The target was an inosine/uridine-preferring nucleoside hydrolase domain-containing protein from Eubacteriales.

Target sequence: MFLIWLGGHSFLSKDNKEFNFKQDIQAVRTVFESKVKLTIIPCKNVASNLRTSIYELEHFLKGKSELCDYLCQRFYNDRIYGIKERRVIWDISVIAYMVNKEWFETEEISCPNINDDTSYETTENNHNITVVNYLNVDKIYKDLFKKLGEN

Starting minibinder sequence: HPGIKELVLLIPFKTPDGYKIAKFTLIYDEDDDDDDGLSLVPFPSSDSLLKSEDYIFMKDLLEKLLKEKKLKKDFIDFIKEN

Computed backbone of the complex, before any changes:
């Protein structure tokens, strides 16, 4: 069993205020205690770099397939209520990692301990986990647009 | 179960009730003799997750991607290597 966890940056920081971590602390402990093979894709400074616009999506994808039109349509909903210039597609990071790990740089760290106050404690005494520290935005989008837009 | 490989995706979504973590399980059955030995078993949606348009989008997106031959092959290759 292999686990990919998007958003582990607040997990791995000393301050986990990014989301309602207290409600999920038992789930976090369960994952870490399982010693499952784990890759974390941080949101901040990693997945947050996967920005695109409706204009880019339309240029490459509009009219190419039902799936491509679905992706474009998702962005149109924001345009009905207002225009947004660029938007991060966070979950594309998980898909891209499954497509080609070579677009990512990773490091192995000892799994941190989790305190009751939701803070992390660094250690060298636990099993290793994989953390993504870089992704190549241009290669990811170039390949994704090519694969999705190809008929 | 022998011949079954699992990949679990944990993805946070913003909801009116705060961030909630969705669990998506991809199952590959190596012994399935049809072309799509890969299936998605979504975690049961909570009321909070159903209020997130991004969650519904990701669920639908994953279901559609598993039907795309080129991406489906990439997912299978990834699961088999890990």
């Amino acid at each position: 069993m292999f686990l990919i966890w998007l958003g582990g940056h607040s997990f791995l920081s000393k301050d986990n205020k990014e989301f309602n971590f207290k409600q999920d602390i038992q789930a976090v402990r369960t994952v870490f205690e399982s010693k499952v093979k784990l890759t974390i894709i941080p949101c901040k400074n990693v997945a947050s770099n996967l920005r695109t616009s409706i204009y880019e999506l339309e240029h490459f994808l509009k009219g190419k397939s039902e799936l491509c039109d679905y992706l474009c349509q998702r962005f149109y909903n924001d345009r009905i209520y207002g225009i947004k210039e660029r938007r991060v597609i966070w979950d594309i990071s998980v898909i891209a990692y499954m497509v080609n790990k070579e677009w990512f740089e990773t490091e192995e760290i000892s799994c941190p301990n989790i305190n009751d106050d939701t803070s992390y404690e660094t250690t060298e005494n636990n099993h290793n986990i994989t953390v993504v520290n870089y992704l190549n935005v241009d290669k990811i989008y170039k390949d994704l647009f090519k694969k999705l837009g190809e008929n | 179960h022998p011949g079954i490989k699992e990949l679990v995706l944990l993805i946070p979504f913003k909801t009116p009730d705060g961030y909630k973590i969705a669990k998506f399980t991809l199952i590959y059955d190596e012994d399935d003799d049809d072309d799509d030995g890969l299936s998605l078993v979504p975690f049961p949606s909570s009321d909070s997750l159903l209020k997130s348009e991004d969650y519904i989008f990701m669920k639908d997106l994953l279901e559609k991607l598993l039907k795309e031959k080129k991406l489906k092959k990439d997912f299978i290759d990834f699961i088999k290597e890990n």

Every structure and binding outcome described here was predicted by computation, not measured.

## Trial 1: Leu61→Ala + Lys64→Phe

Both replacements fell in binder helix 2, where Leu61 had rested against target Leu67 and Ile95, and Lys64 against target Leu67. The variant was predicted to bind about as well as the starting design, which remained the template, the best design so far. Ala61 only grazed target Leu67, while Phe64 lay against it. Binder Leu65 also reached that residue, and binder Leu71 met target Val99 and Lys147. These gains may have offset the lost leucine contacts.

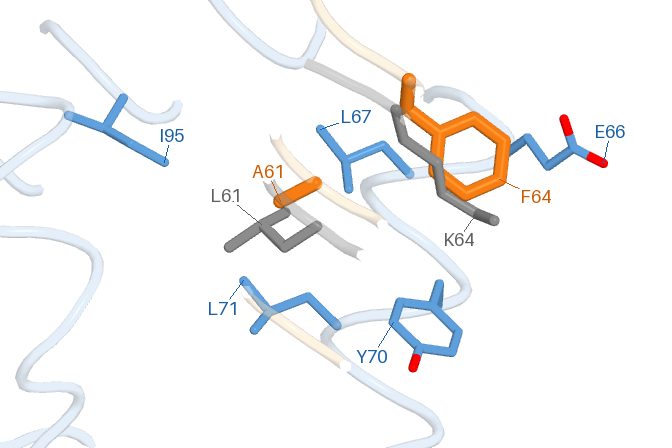
Leu61→Ala + Lys64→Phe, with old side chains in gray, new ones in orange, and target Leu67, Tyr70, Leu71 and Ile95 in blue. Here and below, any dashes link polar atoms that lie close in one sampled model; the discussion ignores those that don't recur across predictions.

## Trial 2: Glu6→Gln + Phe75→Arg

Binder Glu6, in strand 1, had formed a backbone hydrogen bond with target Phe2, and Phe75, in helix 3, had covered target Ile95 and Met98. The modelled complex was likely far looser than with the template. No reliable binding arrangement emerged. A charge placed against a hydrophobic patch was the more plausible cause, since glutamine can make the same backbone bond as glutamate, but the replacements were not tested separately.

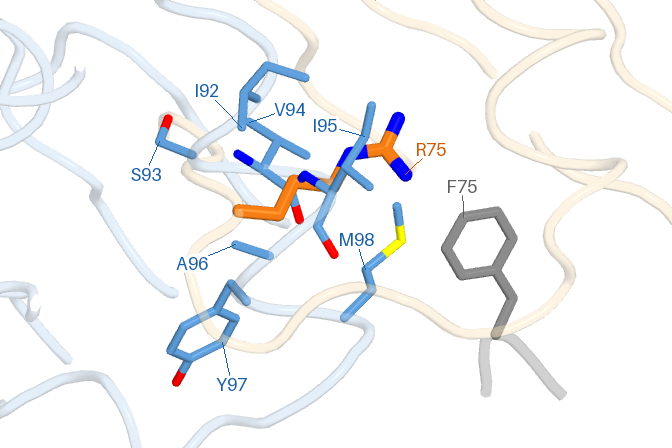
Phe75→Arg, superimposed on the template's pose, near target Val94, Ile95 and Met98.

## Trial 3: Ile11→Gln + Asp54→Glu

In binder strand 1, Ile11 had touched target Leu6 and Val94; in helix 2, Asp54 had formed a salt bridge with target Arg74. In summary, the prediction was a roughly neutral change, and the template was kept. Gln11 stayed against target Leu6 and hydrogen-bonded to target Asp91, whereas Glu54 lost the salt bridge. Binder Pro12 left target Leu6, and binder Leu71 gained target Lys147 and Leu148. Gains and losses apparently cancelled.

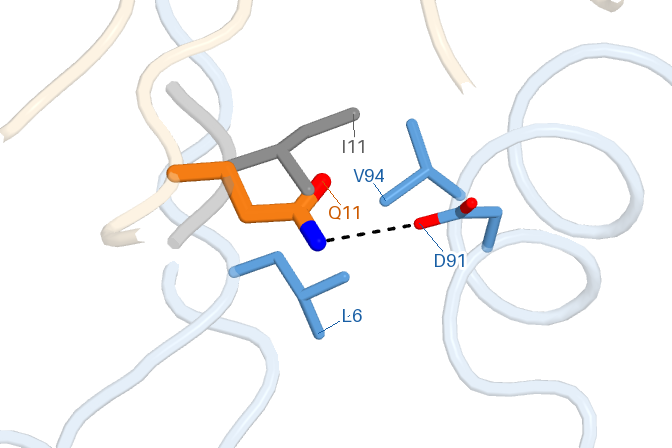
Ile11→Gln beside target Leu6, Asp91 and Val94.

## Trial 4: Leu7→Val + Glu53→Asp

Binder Leu7, in strand 1, had contacted target Phe2, Ile4 and Met98, and Glu53, in helix 2, had made a salt bridge with target Arg74. Next to the template, the variant was predicted to bind better, and both replacements were carried forward. Val7 kept target Phe2 and Ile4 but not Met98, and Asp53 scarcely reached Arg74. Binder Leu62 and Lys70 gained target Ile95 and Lys147, respectively, while binder Ile21 left target Asp24. Valine's preference for β-strands may have helped, but the contacts did not clearly explain the gain.

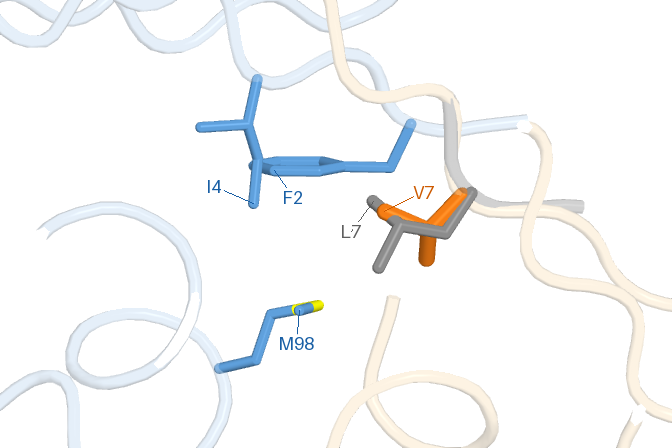
Leu7→Val beside target Phe2, Ile4 and Met98.

## Trial 5: Phe13→Glu + Tyr19→Leu

Phe13, in binder strand 1, had brushed target Asp91, and Tyr19, in strand 2, had leaned on target Phe19. Carrying both replacements, the binder was expected to attach with about equal firmness, so the template stood. Leu19 preserved the contact with target Phe19, and binder Leu26 met target Met98. Glu13 sat near the like-charged target Asp91, as did binder Asp74 near target Asp143. Any repulsion was presumably mild or compensated.

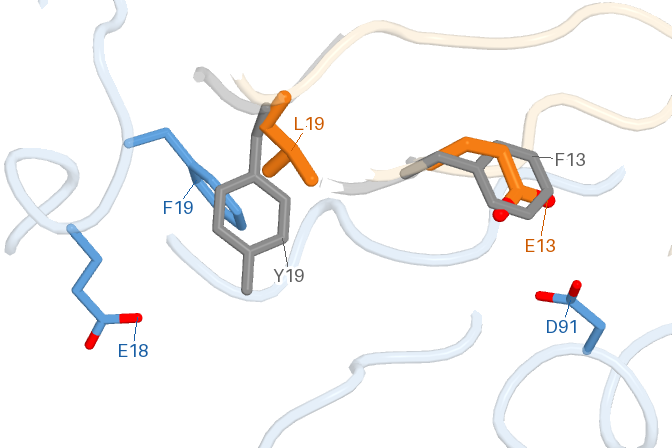
Phe13→Glu + Tyr19→Leu with target Glu18, Phe19 and Asp91.

## Trial 6: Val8→Phe + Phe78→Ile

Binder Val8, in strand 1, had touched target Met1 and Leu3 while pairing its backbone with target Phe2 and Ile4. Binder Phe78, in helix 3, had sat among target Phe2, Ile4, Tyr97, Met98 and Lys101. Edited in this way, the binder was predicted to bind far less strongly. It could not be placed on the target with confidence. A bulky ring at position 8 may have disturbed strand pairing, and isoleucine may have underfilled the pocket around position 78.

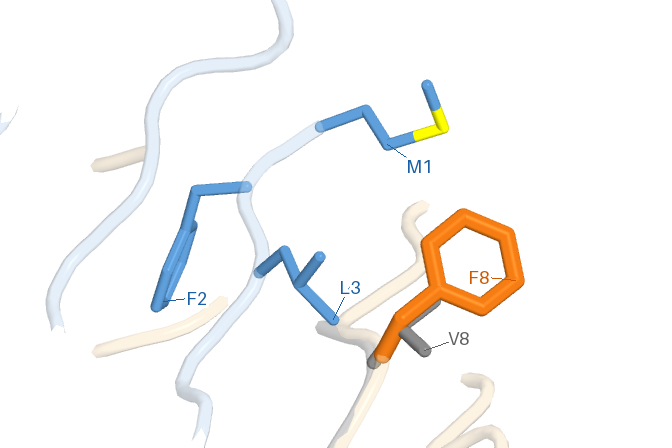
Val8→Phe beside target Met1, Phe2 and Leu3.

## Trial 7: Leu10→Val + Phe78→Tyr

Leu10, in binder strand 1, had lain against target Leu3 and Trp5, with backbone hydrogen bonds to target Ile4 and Leu6. Binder Phe78 had occupied its pocket between the target's first strand and the helix bearing Met98. The variant was computed to be a weaker binder than the template. Both new residues retained the same partners, so the contacts left the result unexplained. Valine may have fitted less snugly, or the tyrosine hydroxyl may have been costly to bury.

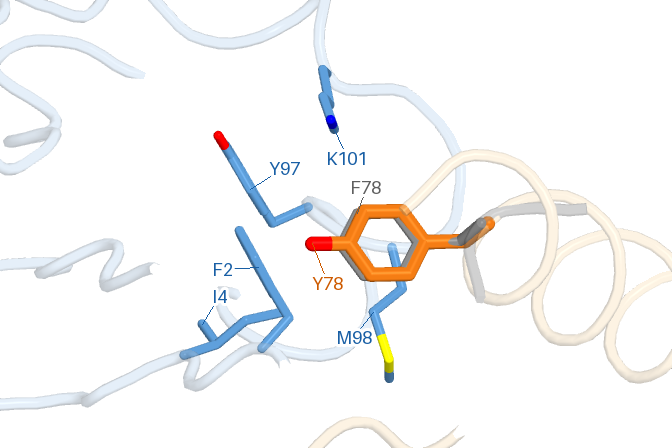
Phe78→Tyr among target Phe2, Ile4, Tyr97, Met98 and Lys101.

## Trial 8: Leu10→Ile + Phe78→Ile

Isoleucine replaced both binder Leu10, the neighbor of target Leu3 and Trp5, and binder Phe78, which had spanned the pocket from target Phe2 to Lys101. The predicted complex was likely much looser than the template's. Ile10 kept the leucine's contacts, but Ile78 reached only target Met98. Helix 2 contacts also shifted, with binder Asp60 losing a hydrogen bond to target Tyr70. The short, branched side chain at position 78 probably could not stand in for a broad ring.

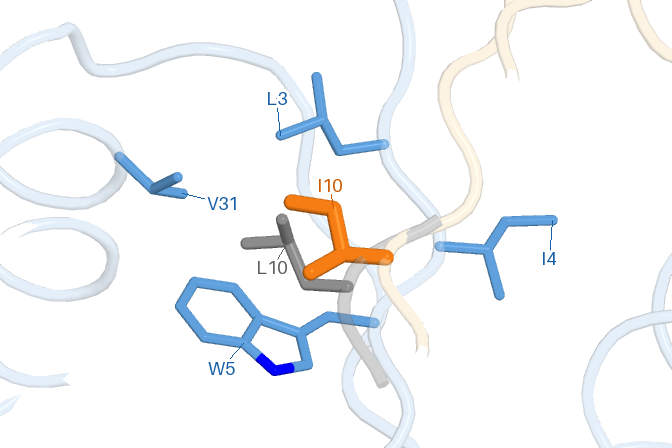
Leu10→Ile with target Leu3, Ile4, Trp5 and Val31.

## Trial 9: Phe13→Ile + Phe78→Leu

Of these two binder rings, Phe13 had only skimmed target Asp91, whereas Phe78 had engaged target Phe2, Ile4, Tyr97, Met98 and Lys101. The pair amounted to a predicted setback. Ile13 made no persistent contact, and Leu78 held only target Met98 and Lys101. Binder Asp54 took over from Asp60 in hydrogen-bonding to target Tyr70. Losing the link from position 78 to the target's first strand plausibly contributed.

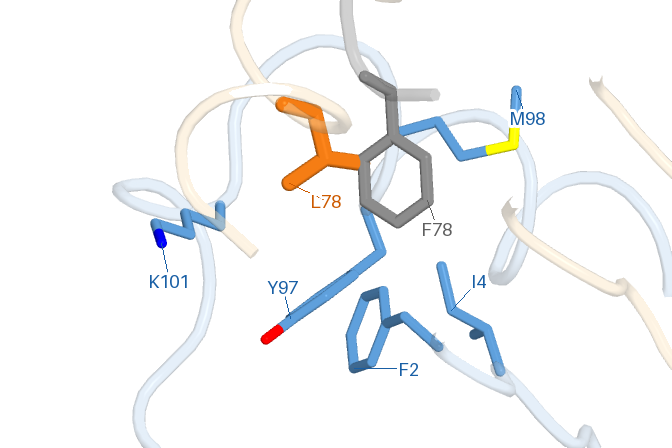
Phe78→Leu among target Phe2, Ile4, Tyr97, Met98 and Lys101.

## Trial 10: Met58→Phe + Lys64→Phe

In binder helix 2, Met58 had contacted target Asp91 and Ile95, and Lys64 had contacted target Leu67 and Tyr70. Compared with the template, the variant was modelled as binding better, and it became the new template. Phe58 kept the methionine's partners, while Phe64 bridged target Leu67, Leu148 and Asn151. Binder Asp53 replaced Asp60 as hydrogen-bond partner of target Tyr70, and binder Phe13 settled against target Asp91.

The rings probably filled the largely hydrophobic space between target helices more completely. Lys64→Phe had been neutral alongside Leu61→Ala on the earlier template, so neither replacement could be credited alone.

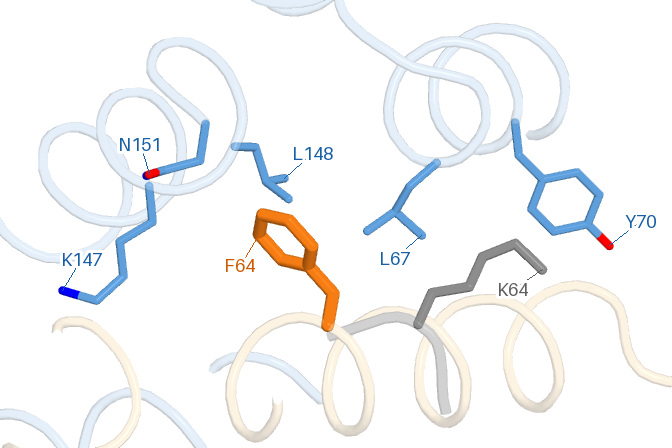
Lys64→Phe with target Leu67, Tyr70, Lys147, Leu148 and Asn151.

## Trial 11: Pro16→Glu + Ile56→Leu

Pro16, in a binder loop, had made no lasting contact, and Ile56, in helix 2, had rested on target Tyr70. With these replacements, the binder was expected to attach less firmly than the template. Glu16 likewise found no stable partner, and Leu56 left target Tyr70, merely grazing Arg74. Binder Asp53 lost its hold on target Tyr70, and binder Phe13 left target Asp91. Poorer enclosure of Tyr70 or a more flexible loop could have been responsible.

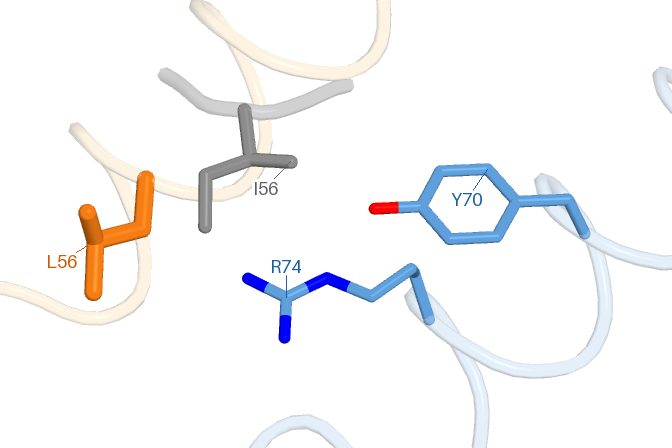
Ile56→Leu near target Tyr70 and Arg74.

## Trial 12: Ile56→Leu + Asp74→Glu

Binder Ile56 had touched target Tyr70, while Asp74, in binder helix 3, had touched target Val99 and formed a salt bridge with target Lys147. So edited, the binder was predicted to bind less strongly. Glu74 preserved both interactions, but Leu56 had no consistent partner, and binder Asp53 no longer lay against target Tyr70 and Arg74. Together with the preceding trial, this suggested that isoleucine's shape suited position 56 better, although Ile56→Leu was never tested alone.

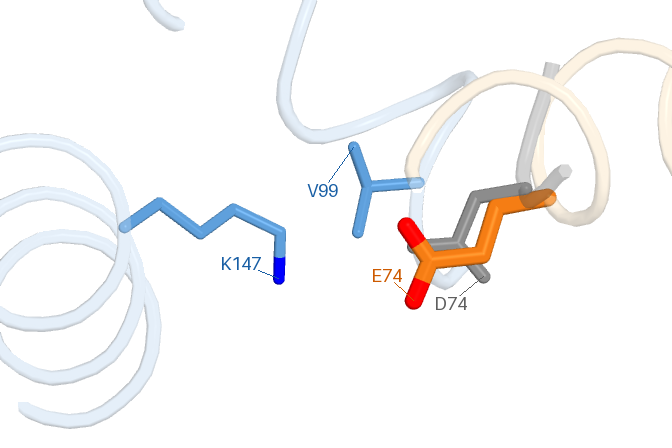
Asp74→Glu beside target Val99 and Lys147.

## Trial 13: Phe58→Met + Phe78→Met

Binder Phe58, which had lain against target Asp91 and Ile95, reverted to methionine, and Phe78, in the pocket by target Ile4 and Met98, also became methionine. This variant was predicted to be a far weaker binder than the template. Met58 kept the same neighbors, whereas Met78 lost target Ile4. Target Tyr70 also lost its hydrogen bond with binder Asp53 and its contact with binder Ile56. Flexible chains probably filled these sites less well than rigid rings.

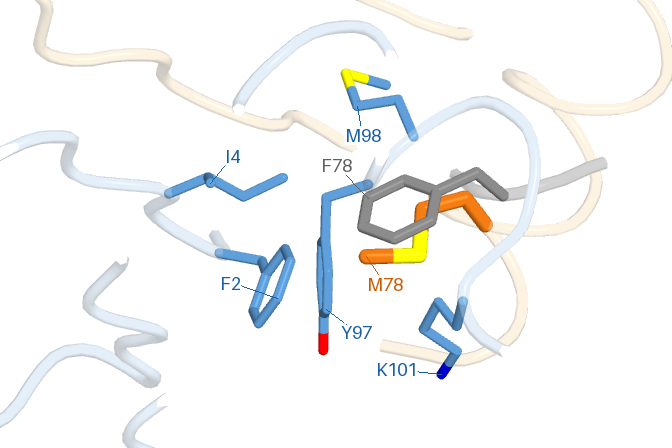
Phe78→Met among target Phe2, Ile4, Tyr97, Met98 and Lys101.

## Trial 14: Leu10→Phe + Phe78→Leu

Binder Leu10, beside target Leu3 and Trp5, traded residue types with binder Phe78, whose partners had included target Ile4 and Tyr97. The computed complex was likely looser than with the template. Phe10 additionally reached target Val31, and binder Glu81 formed a salt bridge with target Lys101. However, Leu78 lost target Ile4 and Tyr97, binder Phe75 lost target Ile95, and binder Asn82 lost its hydrogen bond to target Lys101. The added contacts seemingly could not make up for a less well seated helix 3.

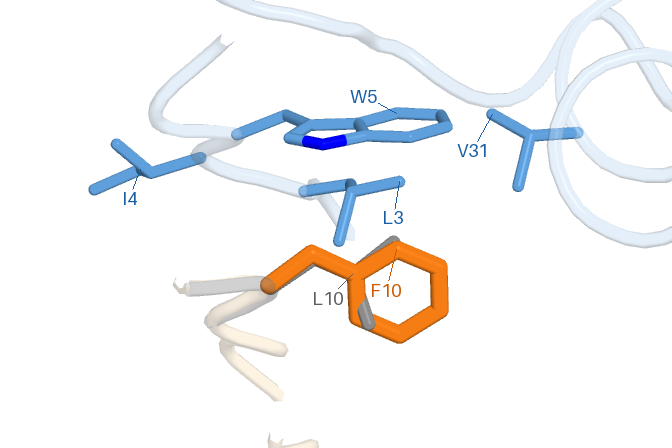
Leu10→Phe with target Leu3, Ile4, Trp5 and Val31.

## Trial 15: Phe57→Tyr + Asp60→Glu

In binder helix 2, Phe57 had nestled against target Leu67, Tyr70 and Leu71, and Asp60 had lightly brushed target Leu67. Overall, the prediction was a setback. Tyr57 exchanged target Leu67 for Arg74, Glu60 hardly reached target Tyr70, and binder Asp53 lost its interactions with that tyrosine. The added hydroxyl may have drawn the ring toward more polar surroundings, though the longer acid could also have contributed.

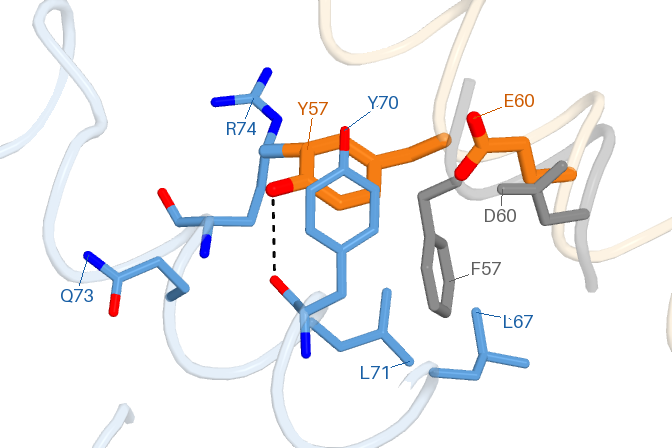
Phe57→Tyr + Asp60→Glu with target Leu67, Tyr70, Leu71 and Arg74.

## Trial 16: Leu61→Gln + Phe78→Leu

Binder Leu61, in helix 2, had contacted target Ile95, Leu144 and Leu148, and binder Phe78 had filled the pocket lined by target Phe2, Ile4, Tyr97, Met98 and Lys101. Next to the template, the variant was predicted to bind far worse. Gln61 retained only target Ile95, and Leu78 again lost target Ile4 and Tyr97. Binder Tyr19 and Asp53 parted from target Phe19 and Tyr70, respectively. A polar amide in a hydrophobic cluster probably compounded the loss of the ring.

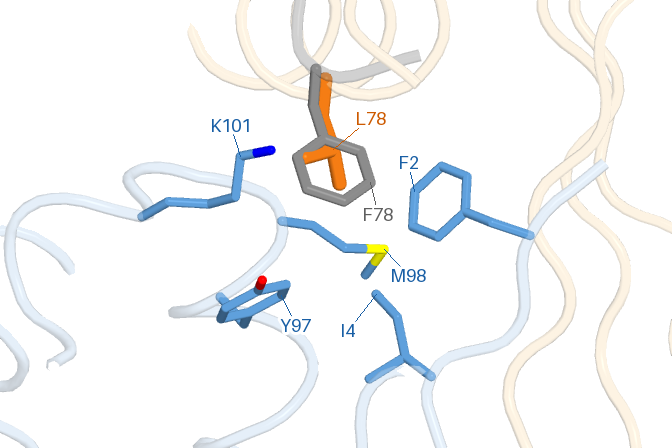
Phe78→Leu beside target Phe2, Ile4, Tyr97, Met98 and Lys101.

## The final design and what the predictions favored

The best design was that of trial 10, carrying Leu7→Val + Glu53→Asp + Met58→Phe + Lys64→Phe. It was predicted to bind far better than the starting design, with a confidently modelled interface.

Final sequence: HPGIKEVVLLIPFKTPDGYKIAKFTLIYDEDDDDDDGLSLVPFPSSDSLLKSDDYIFFKDLLEFLLKEKKLKKDFIDFIKEN

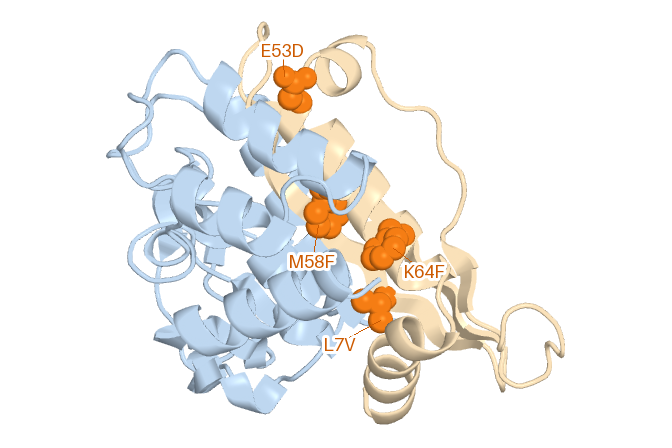
The final complex, with the target in pale blue, the binder in pale orange, and side chains that differ from the start as orange spheres.

The predictions favored a binder strand whose positions 6, 8 and 10 paired with the backbone of target Phe2, Ile4 and Leu6, with aliphatic side chains at binder positions 7 to 11. In helix 2, they favored large hydrophobic residues, Phe57, Phe58, Leu61 and Phe64, over the surface around target Leu67, Ile95 and Leu148. Alongside these, binder Asp53 and Ile56 held target Tyr70, and binder Asp54 paired with target Arg74. In helix 3, binder Phe75 covered target Ile95, Met98 and Val99, and an acid at position 74 met target Lys147.

The most consistent preference was for phenylalanine at binder position 78, linking the target's first strand to its Met98 helix. Every variant with isoleucine, leucine, methionine or tyrosine there was predicted to bind more weakly, although each carried a second replacement. With the same caveat, the predictions argued against charged or polar residues at binder positions 61 and 75, a bulky ring at 8, leucine at 56 and tyrosine at 57.